Researcher: The target is a RidA family protein from Sphingomonadales, and the binder is a nanobody, numbered sequentially along its chain.

Target sequence: MPITKINPDTLPDAGSLGYTQVVTSPPGTLIFCSGQVALDRDGTPVPEDLAEQSRIAAGNVKLALEAAGATPGDITAMRLYIVDLDPEKMAAVGSALPALFGGSAPAATAIGVTSLADPDYKVEIEVTAVVS

Starting binder: EVQLVESGGGLVQAGGSLRLSCAASGSKYIGLIVGWYRQAPGKQRVVVASILGRRITNYSNSVKGRFTISRDNAKNTVYLQMNSLKPEDTAVYYCWLQLFTGTDYWGQGTQVTVSS

Here is the predicted structure of the unmutated complex.
Amino acid sequence: MPITKINPDTLPDAGSLGYTQVVTSPPGTLIFCSGQVALDRDGTPVPEDLAEQSRIAAGNVKLALEAAGATPGDITAMRLYIVDLDPEKMAAVGSALPALFGGSAPAATAIGVTSLADPDYKVEIEVTAVVS
Amino acid sequence: EVQLVESGGGLVQAGGSLRLSCAASGSKYIGLIVGWYRQAPGKQRVVVASILGRRITNYSNSVKGRFTISRDNAKNTVYLQMNSLKPEDTAVYYCWLQLFTGTDYWGQGTQVTVSS
């Protein structure tokens, strides 16, 4: 059974903004992925460009999901952590999100932070998912 | 489907002002991020001003202090107030918005011409 996306009339219309207010799932395996940053297993230097970092982090989310037998369509919630968030930074991160989502995002949060675990990291993407 | 409609462009003398408007159809809210870009003849389209949510704004250095982006939630409209216009501000101005999925939409553009 796939997840269900709910935008109740009692909350602001998240559908027109491209995300979902509430996600429910039937019973299944809960998948919790560590936050992903712009690192690969080959030691490639972290790029300075935020859009490029976001592409790498989104790719790593896909790899983490694959390890659990999941796909991006199984994502129930996503959190974006963006260093010193401003409109241009949100746009750069957003440019990488179509790789994870086609028509709509799951429950979603974007958060500006002062720093991540290394000063080179400008974005971190955390997801949860469910598979039957 | 979201459609963006720009208005308010035109011809103005240097030192003058214009106010651009961008209205989104097919949505009760104009996206998470809304911005104004411009493209001068023979140049790349570049960001001029952007607004995240209701009040978090950014401006390019070339327009800081002269241009103001604002949002009227009751009208689902974003504005660009352009003051102290210079000939180098001559360009086609585009409204742009991005949804949380990363999907973006562009308006068709409105010409702003600043004569010396």
């Amino acid at each position: 059974m796939p997840i269900t996306k709910i935008n109740p009339d009692t909350l602001p219309d998240a559908g027109s903004l491209g995300y979902t207010q509430v996600v429910t799932s039937p019973p299944g395996t809960l998948i919790f992925c560590s936050g992903q940053v712009a690192l690969d297993r080959d030691g490639t230097p972290v790029p300075e460009d935020l859009a490029e970092q976001s592409r790498i982090a989104a790719g790593n989310v896909k790899l983490a999901l694959e390890a659990a037998g999941a796909t991006p369509g199984d994502i129930t919630a996503m959190r974006l952590y963006i260093v010193d968030l401003d409109p241009e930074k949100m746009a750069a991160v957003g440019s990488a999100l179509p790789a994870l989502f086609g028509g709509s995002a799951p429950a979603a949060t974007a958060i500006g932070v002062t720093s991540l675990a290394d000063p080179d990291y400008k974005v971190e993407i955390e997801v949860t998912a469910v598979v039957s | 489907e979201v459609q963006l409609v720009e208005s308010g462009g035109g011809l103005v003398q240097a030192g003058g002002s214009l106010r651009l408007s961008c209205a989104a159809s097919g949505s009760k809210y104009i996206g998470l991020i809304v911005g104004w870009y411009r493209q001068a003849p023979g140049k790349q389209r570049v960001v001029v001003a952007s607004i995240l949510g209701r009040r978090i704004t950014n401006y390019s250095n070339s327009v800081k202090g002269r241009f103001t982006i604002s949002r009227d939630n009751a009208k689902n409209t974003v504005y660009l107030q352009m003051n102290s216009l210079k000939p180098e501000d001559t360009a086609v101005y585009y409204c742009w918005l991005q949804l949380f999925t990363g999907t973006d939409y562009w308006g068709q553009g409105t010409q702003v011409t600043v004569s010396s």

Where is the site?

Modeller: It spans a helix, nearby loops and strands. The binder's CDR2 sits by target Pro87, while CDR1 touches Met90 and Ala91. In CDR3, Phe100 makes a backbone hydrogen bond with target Leu17 and nestles among Tyr19, Met78, Leu80, Ala108 and Ala110. All structures and changes in binding here are predicted, not measured.

Researcher: Does the binder substitution Asn58Lys, in CDR2, compromise binding relative to the starting design?

Modeller: No, it's a predicted improvement, and becomes the current lead. Asparagine only touches target Pro87. Lysine keeps that contact and adds salt bridges to Asp86 and Glu88, so complementing this acidic patch probably explains the gain.

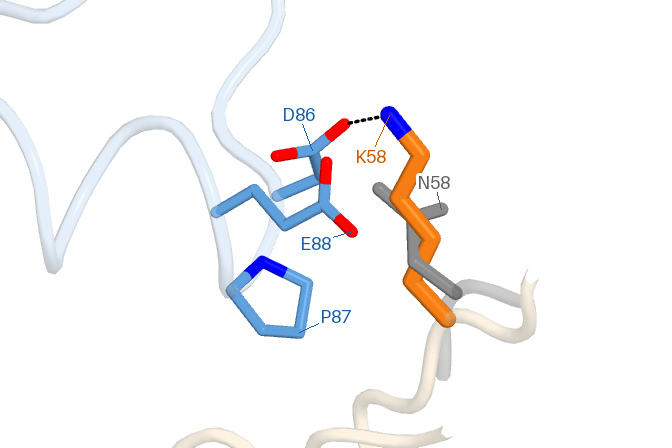
Asn58Lys beside target Asp86, Pro87 and Glu88, with the old side chain gray, the new one orange and target residues blue. These views use one predicted model apiece and draw its polar contacts as dashes; only those that persist from model to model count as bonds in the text.

Researcher: What do Ile51Val and Leu52Met, both in CDR2, do to the strength of the complex?

Modeller: They're predicted to strengthen it, and both carry forward. Position 51 only grazes target Pro87 either way, and methionine covers Leu85, Pro87 and Met90 as leucine does. Binder Val47 gains contact with target Glu88, while binder Gly31 loses a backbone hydrogen bond to Ser16. The contacts don't clearly explain the gain or single out either substitution.

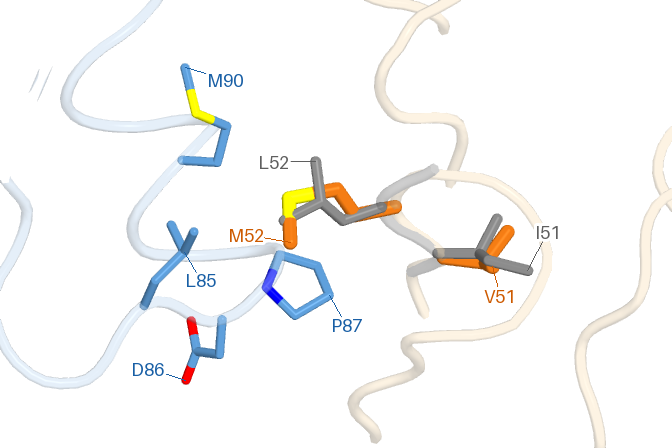
Leu52Met and Ile51Val near target Leu85, Asp86, Pro87 and Met90.

Researcher: Does the Leu99Lys variant, in CDR3, show enhanced affinity over the current lead?

Modeller: No, predicted affinity is greatly diminished. Leucine rests against target Leu17. Lysine also reaches Ser16 and Gly18, but its charge probably suits that hydrophobic neighbour poorly. Binder Ile30 also loses its contact with Leu17 and its backbone hydrogen bond to Ser16.

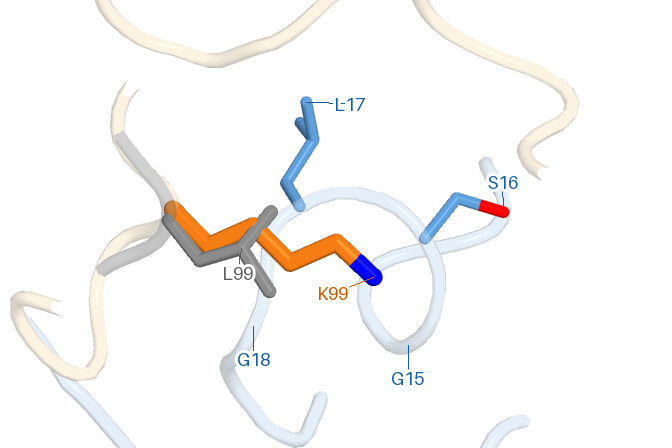
Leu99Lys beside target Ser16, Leu17 and Gly18.

Researcher: I'm curious whether Thr57Tyr in CDR2 with Thr101Ile in CDR3 leaves the target bound more firmly than the current lead does.

Modeller: No, far less firmly, by prediction. Thr57 skims target Pro87, whereas tyrosine finds no stable partner. Thr101 lies against the target loop at Phe101, Ser104 and Ala105. Isoleucine keeps Ala105 but shifts toward Leu97 and Pro98 and bonds to Leu17's backbone, while binder Ile30 loses its hold. Either substitution could be responsible.

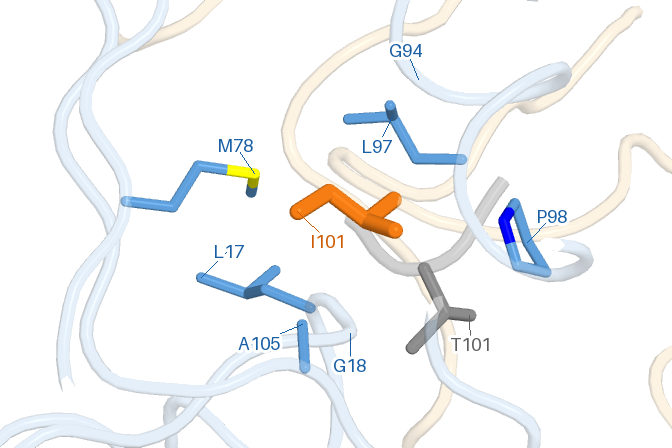
Thr101Ile among target Leu17, Leu97, Pro98 and Ala105.

Researcher: Could you briefly describe how Asp104Pro, in CDR3, fares compared with the current lead?

Modeller: It fares far worse in the prediction. Neither residue makes lasting contact with the target, yet binder Tyr29 and Ile30 lose their contacts around target Ser16. Proline restricts the backbone and lacks an amide hydrogen, so it may distort CDR3 and disturb CDR1 indirectly.

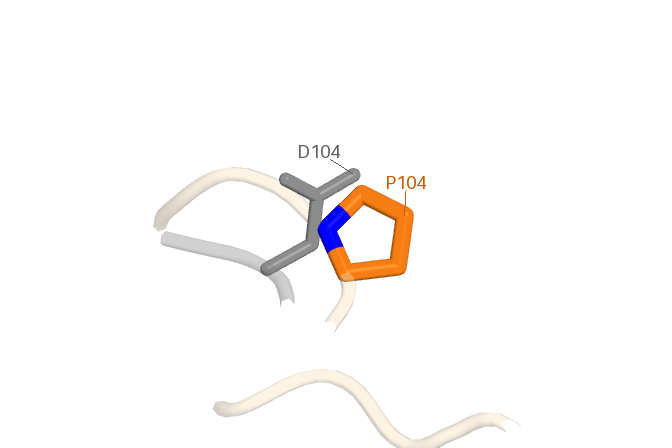
Asp104Pro, with no target residue close enough to draw.

Researcher: Could you assess whether Ile30Thr in CDR1 with Gly102Ala in CDR3 makes this a better or a worse binder?

Modeller: A worse binder, as modelled. Ile30 bonds to target Ser16's backbone and leans on Leu17, while the smaller, polar threonine hardly reaches either. Alanine presses on target Pro98, which glycine only brushes, and binder Gln98 loses its hydrogen bond to Ala91. Either change might account for the loss.

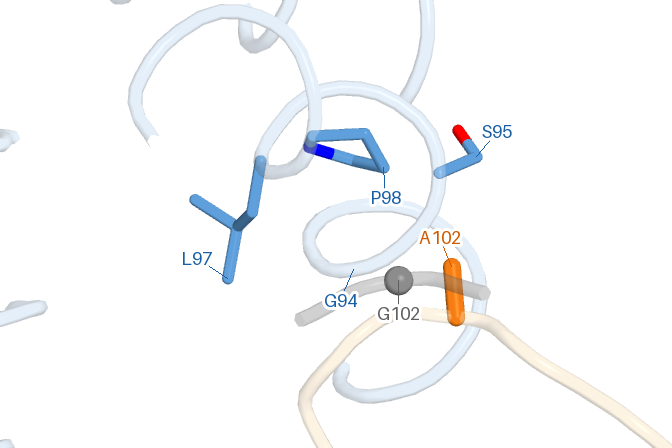
Gly102Ala beside target Gly94, Leu97 and Pro98.

Researcher: Does Thr101Phe compromise binding relative to the current lead?

Modeller: Yes, severely, according to the prediction. The ring leaves target Phe101 and Ser104 for Tyr19, Met78, Leu80 and Ala108, the pocket that binder Phe100 uses. Binder Tyr29 and Ile30 lose contact with target Ser16. A second ring there probably forces the loops to rearrange, despite its hydrophobic surroundings.

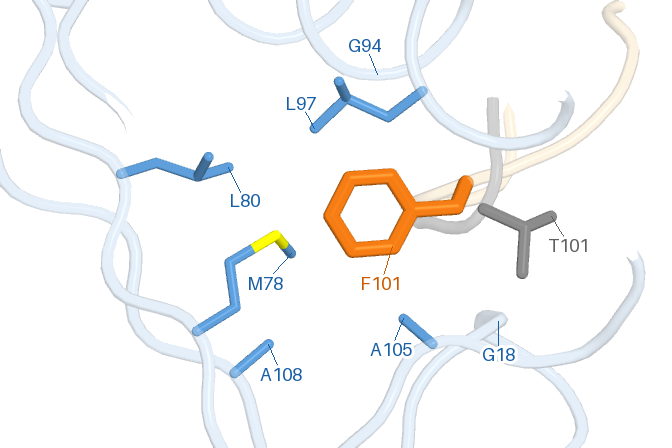
Thr101Phe among target Met78, Leu80, Leu97, Ala105 and Ala108.

Researcher: What does Ser50Trp, in CDR2, do to the strength of the complex?

Modeller: It's predicted to weaken it greatly. Serine sits at the fringe of target Pro87 and Glu88. With tryptophan, no reliable binding arrangement emerges, so its contacts are unknown. The large ring may simply not fit.

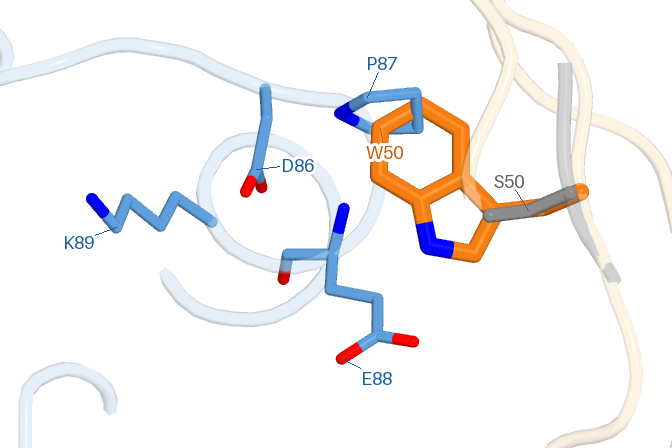
Ser50Trp laid onto the earlier design's pose, near target Asp86, Pro87, Glu88 and Lys89.

Researcher: Does the Val51Glu variant show enhanced affinity over the current lead?

Modeller: No, computed affinity is sharply diminished. Both residues scarcely meet target Pro87, but binder Ile30 and Val47 lose their target contacts. This position typically faces a nanobody's core, where a charge could unsettle the fold, though that is an inference.

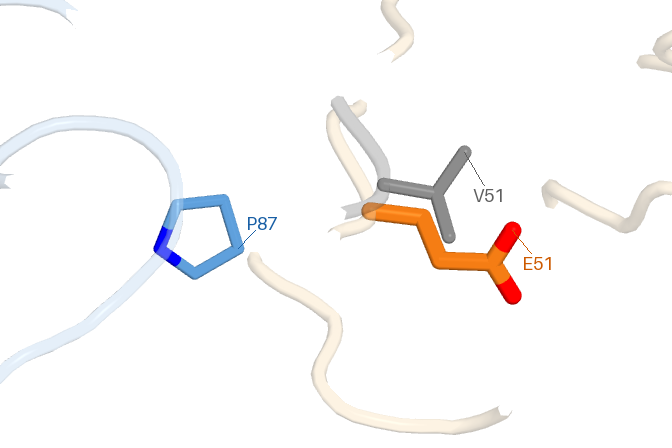
Val51Glu near target Pro87.

Researcher: I'd appreciate your insight on whether Ile56Phe and Lys58Arg, in CDR2, leave the target bound more firmly.

Modeller: No, about as firmly in the prediction, so the current lead stays. Phenylalanine extends isoleucine's contact with target Pro87 to Leu85 and Asp86. Arginine keeps the salt bridge to Asp86 but lacks the one to Glu88. A gain and a loss may cancel.

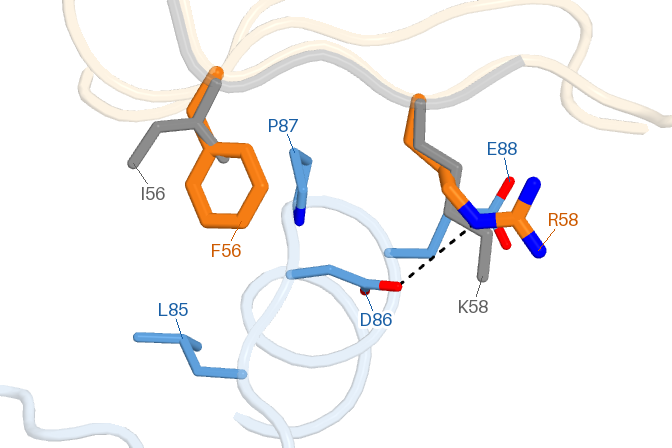
Lys58Arg and Ile56Phe beside target Leu85, Asp86, Pro87 and Glu88.

Researcher: How does Ile33Val in CDR1 with Ile56Met fare against the current lead?

Modeller: It's predicted to fare better, and both substitutions carry forward. Valine keeps target Met90 and trades Ala91 for Pro87. Methionine spreads from Pro87 onto Leu85 and Asp86, with the binder's Lys58 salt bridges intact. A snugger fit around Pro87 is plausible, but the credit can't be divided.

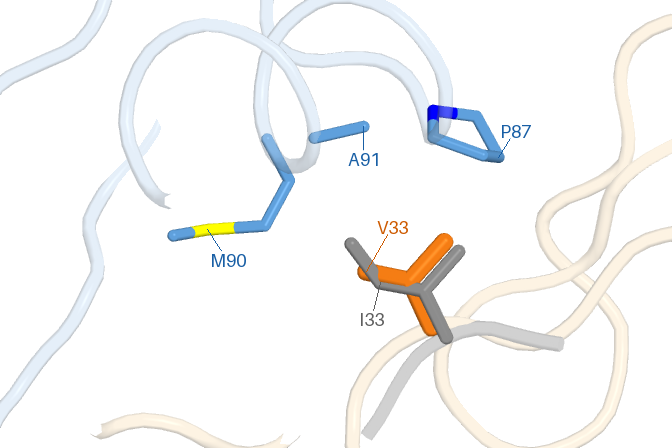
Ile33Val beside target Pro87, Met90 and Ala91.

Researcher: Does Gly102Pro turn this into a better or a worse binder?

Modeller: A much worse one, by prediction. Glycine lightly brushes target Gly94, Leu97 and Pro98. Proline sits against Pro98, while binder Gln98 loses Gly94 and binder Ile30 loses its bond to Ser16. The loop may need glycine's flexibility or small size.

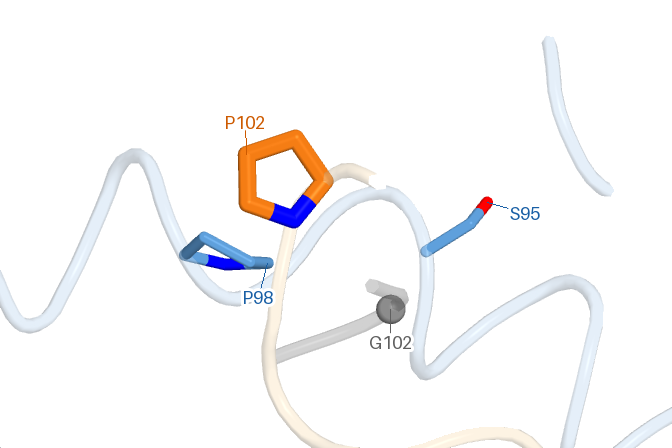
Gly102Pro near target Ser95 and Pro98, with the old binder laid onto the new pose.

Researcher: Do Ser50Asp and Phe100Gly together compromise binding relative to the current lead?

Modeller: Yes, the predicted loss is large. Glycine keeps the backbone bond to target Leu17 but empties the hydrophobic pocket that phenylalanine fills. Aspartate touches target Pro87 more than serine does, but brings a negative charge near Glu88. Both look harmful, though neither is isolated.

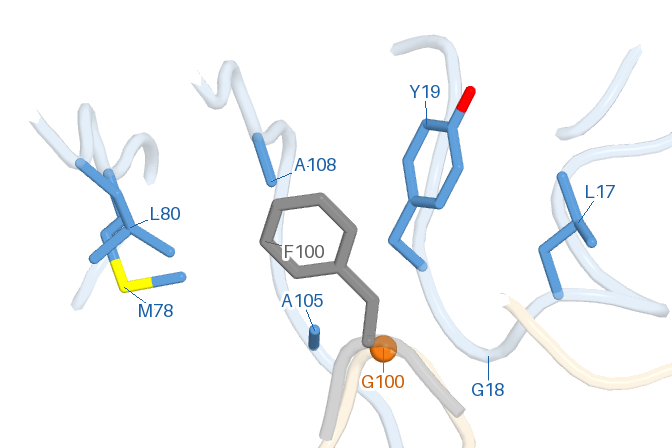
Phe100Gly among target Leu17, Tyr19, Met78, Leu80 and Ala108.

Researcher: What do Val33Ile and Thr101Asn do to the strength of the complex?

Modeller: They weaken it, as modelled. Restoring isoleucine swaps target Pro87 back for Ala91. Asparagine hydrogen-bonds to the backbones of target Gly18 and Gly103, but gives up threonine's contacts with Phe101, Ser104 and Ala105. Binder Ile30 also loses Ser16. The new bonds seem not to compensate, although the substitutions can't be judged separately.

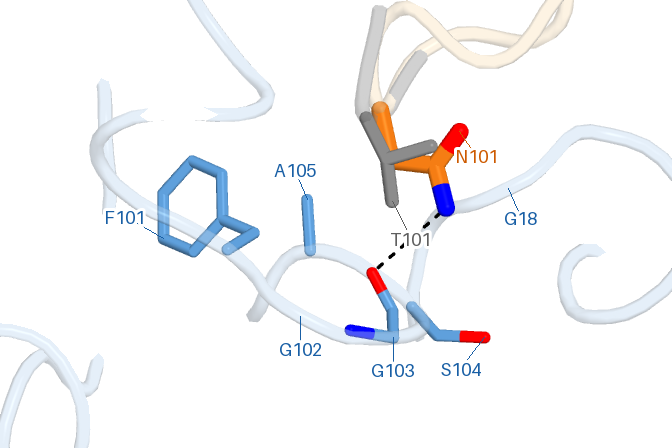
Thr101Asn beside target Gly18, Gly103, Ser104 and Ala105.

Researcher: Does the variant with Leu32Met in CDR1 and Thr101Ser show enhanced affinity over the current lead?

Modeller: No, predicted affinity is comparable, and neither is kept. Methionine gives up leucine's contact with target Met90 and only grazes Leu17. Serine bonds to target Gly18 and Gly103 as asparagine does, but retains Ser104 and Ala105. A small hydroxyl side chain seems to suit this spot.

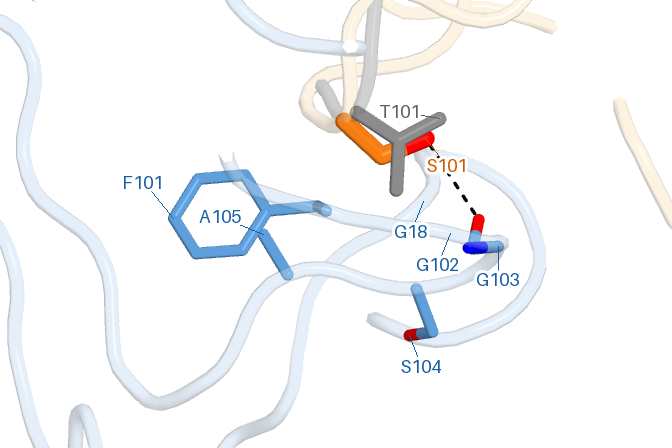
Thr101Ser beside target Gly18, Gly103, Ser104 and Ala105.

Researcher: I'm curious whether Gln98Tyr, in CDR3, leaves the target bound more firmly.

Modeller: No, the prediction is much less firmly. Both residues lie against target Ala91 and Gly94, but the hydrogen bond moves from Ala91's backbone to Gly94's, and binder Phe100 loses target Ala110. The bulkier ring may nudge Phe100 from its seat.

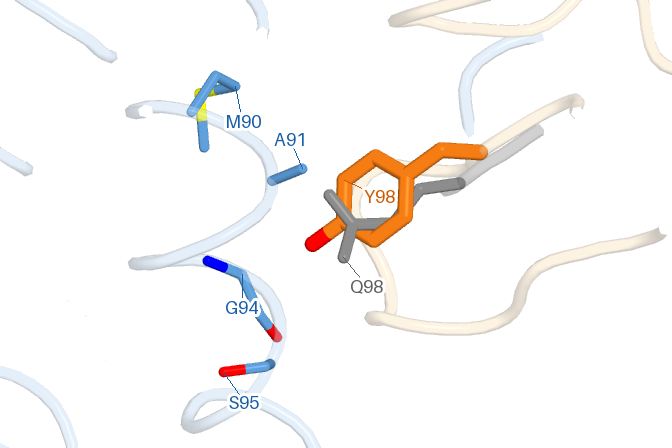
Gln98Tyr beside target Met90, Ala91, Gly94 and Ser95.

Researcher: How does Gly102Ser fare compared with the current lead?

Modeller: Far worse, as predicted here. Glycine skirts the target helix, whereas serine makes no consistent contact, and binder Tyr29 and Ile30 lose contacts at target Gly15 and Ser16. Together with proline, this suggests the loop depends on a backbone shape that glycine allows.

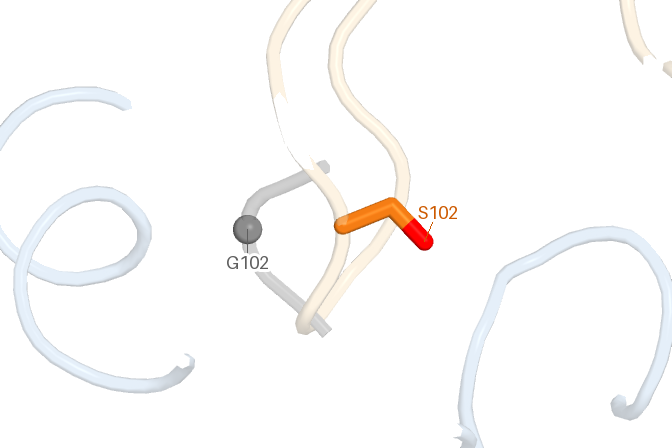
Gly102Ser, with the old binder laid onto the new pose and no target residue close enough to draw.

Researcher: Which design is best overall?

Modeller: The one carrying Ile33Val, Ile51Val, Leu52Met, Ile56Met and Asn58Lys. It is predicted to bind far better than the start, with a confidently modelled interface.

Final binder: EVQLVESGGGLVQAGGSLRLSCAASGSKYIGLVVGWYRQAPGKQRVVVASVMGRRMTKYSNSVKGRFTISRDNAKNTVYLQMNSLKPEDTAVYYCWLQLFTGTDYWGQGTQVTVSS

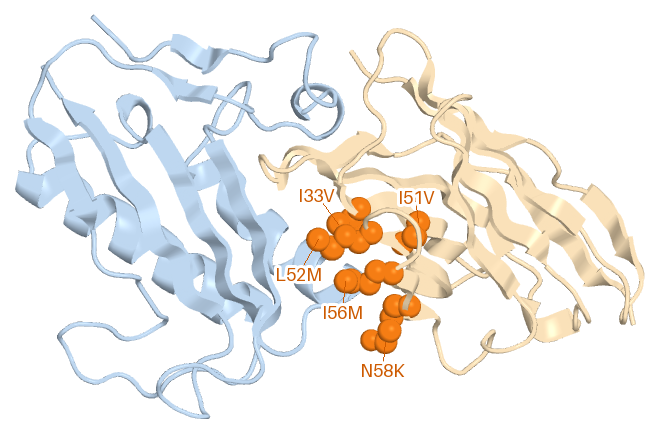
The final complex, with the target pale blue, the binder pale orange and side chains that differ from the start as orange spheres.

Researcher: What does this target want from a binder?

Modeller: The predictions favor lysine at binder position 58, facing target Asp86 and Glu88, and hydrophobic Val33, Met52 and Met56 around target Pro87. They favor keeping the binder's CDR3: Phe100 in the pocket by target Met78 and Leu80, Leu99 against Leu17, Gln98 bonded to Ala91, small threonine or perhaps serine at 101, and glycine at 102. Binder Ile30's backbone bond to target Ser16 also looks worth preserving, as many weaker variants lose it.

They disfavor large rings at binder positions 50, 98 and 101, glutamate at 51, lysine at 99, proline at 102 or 104, and probably negative charge near target Glu88.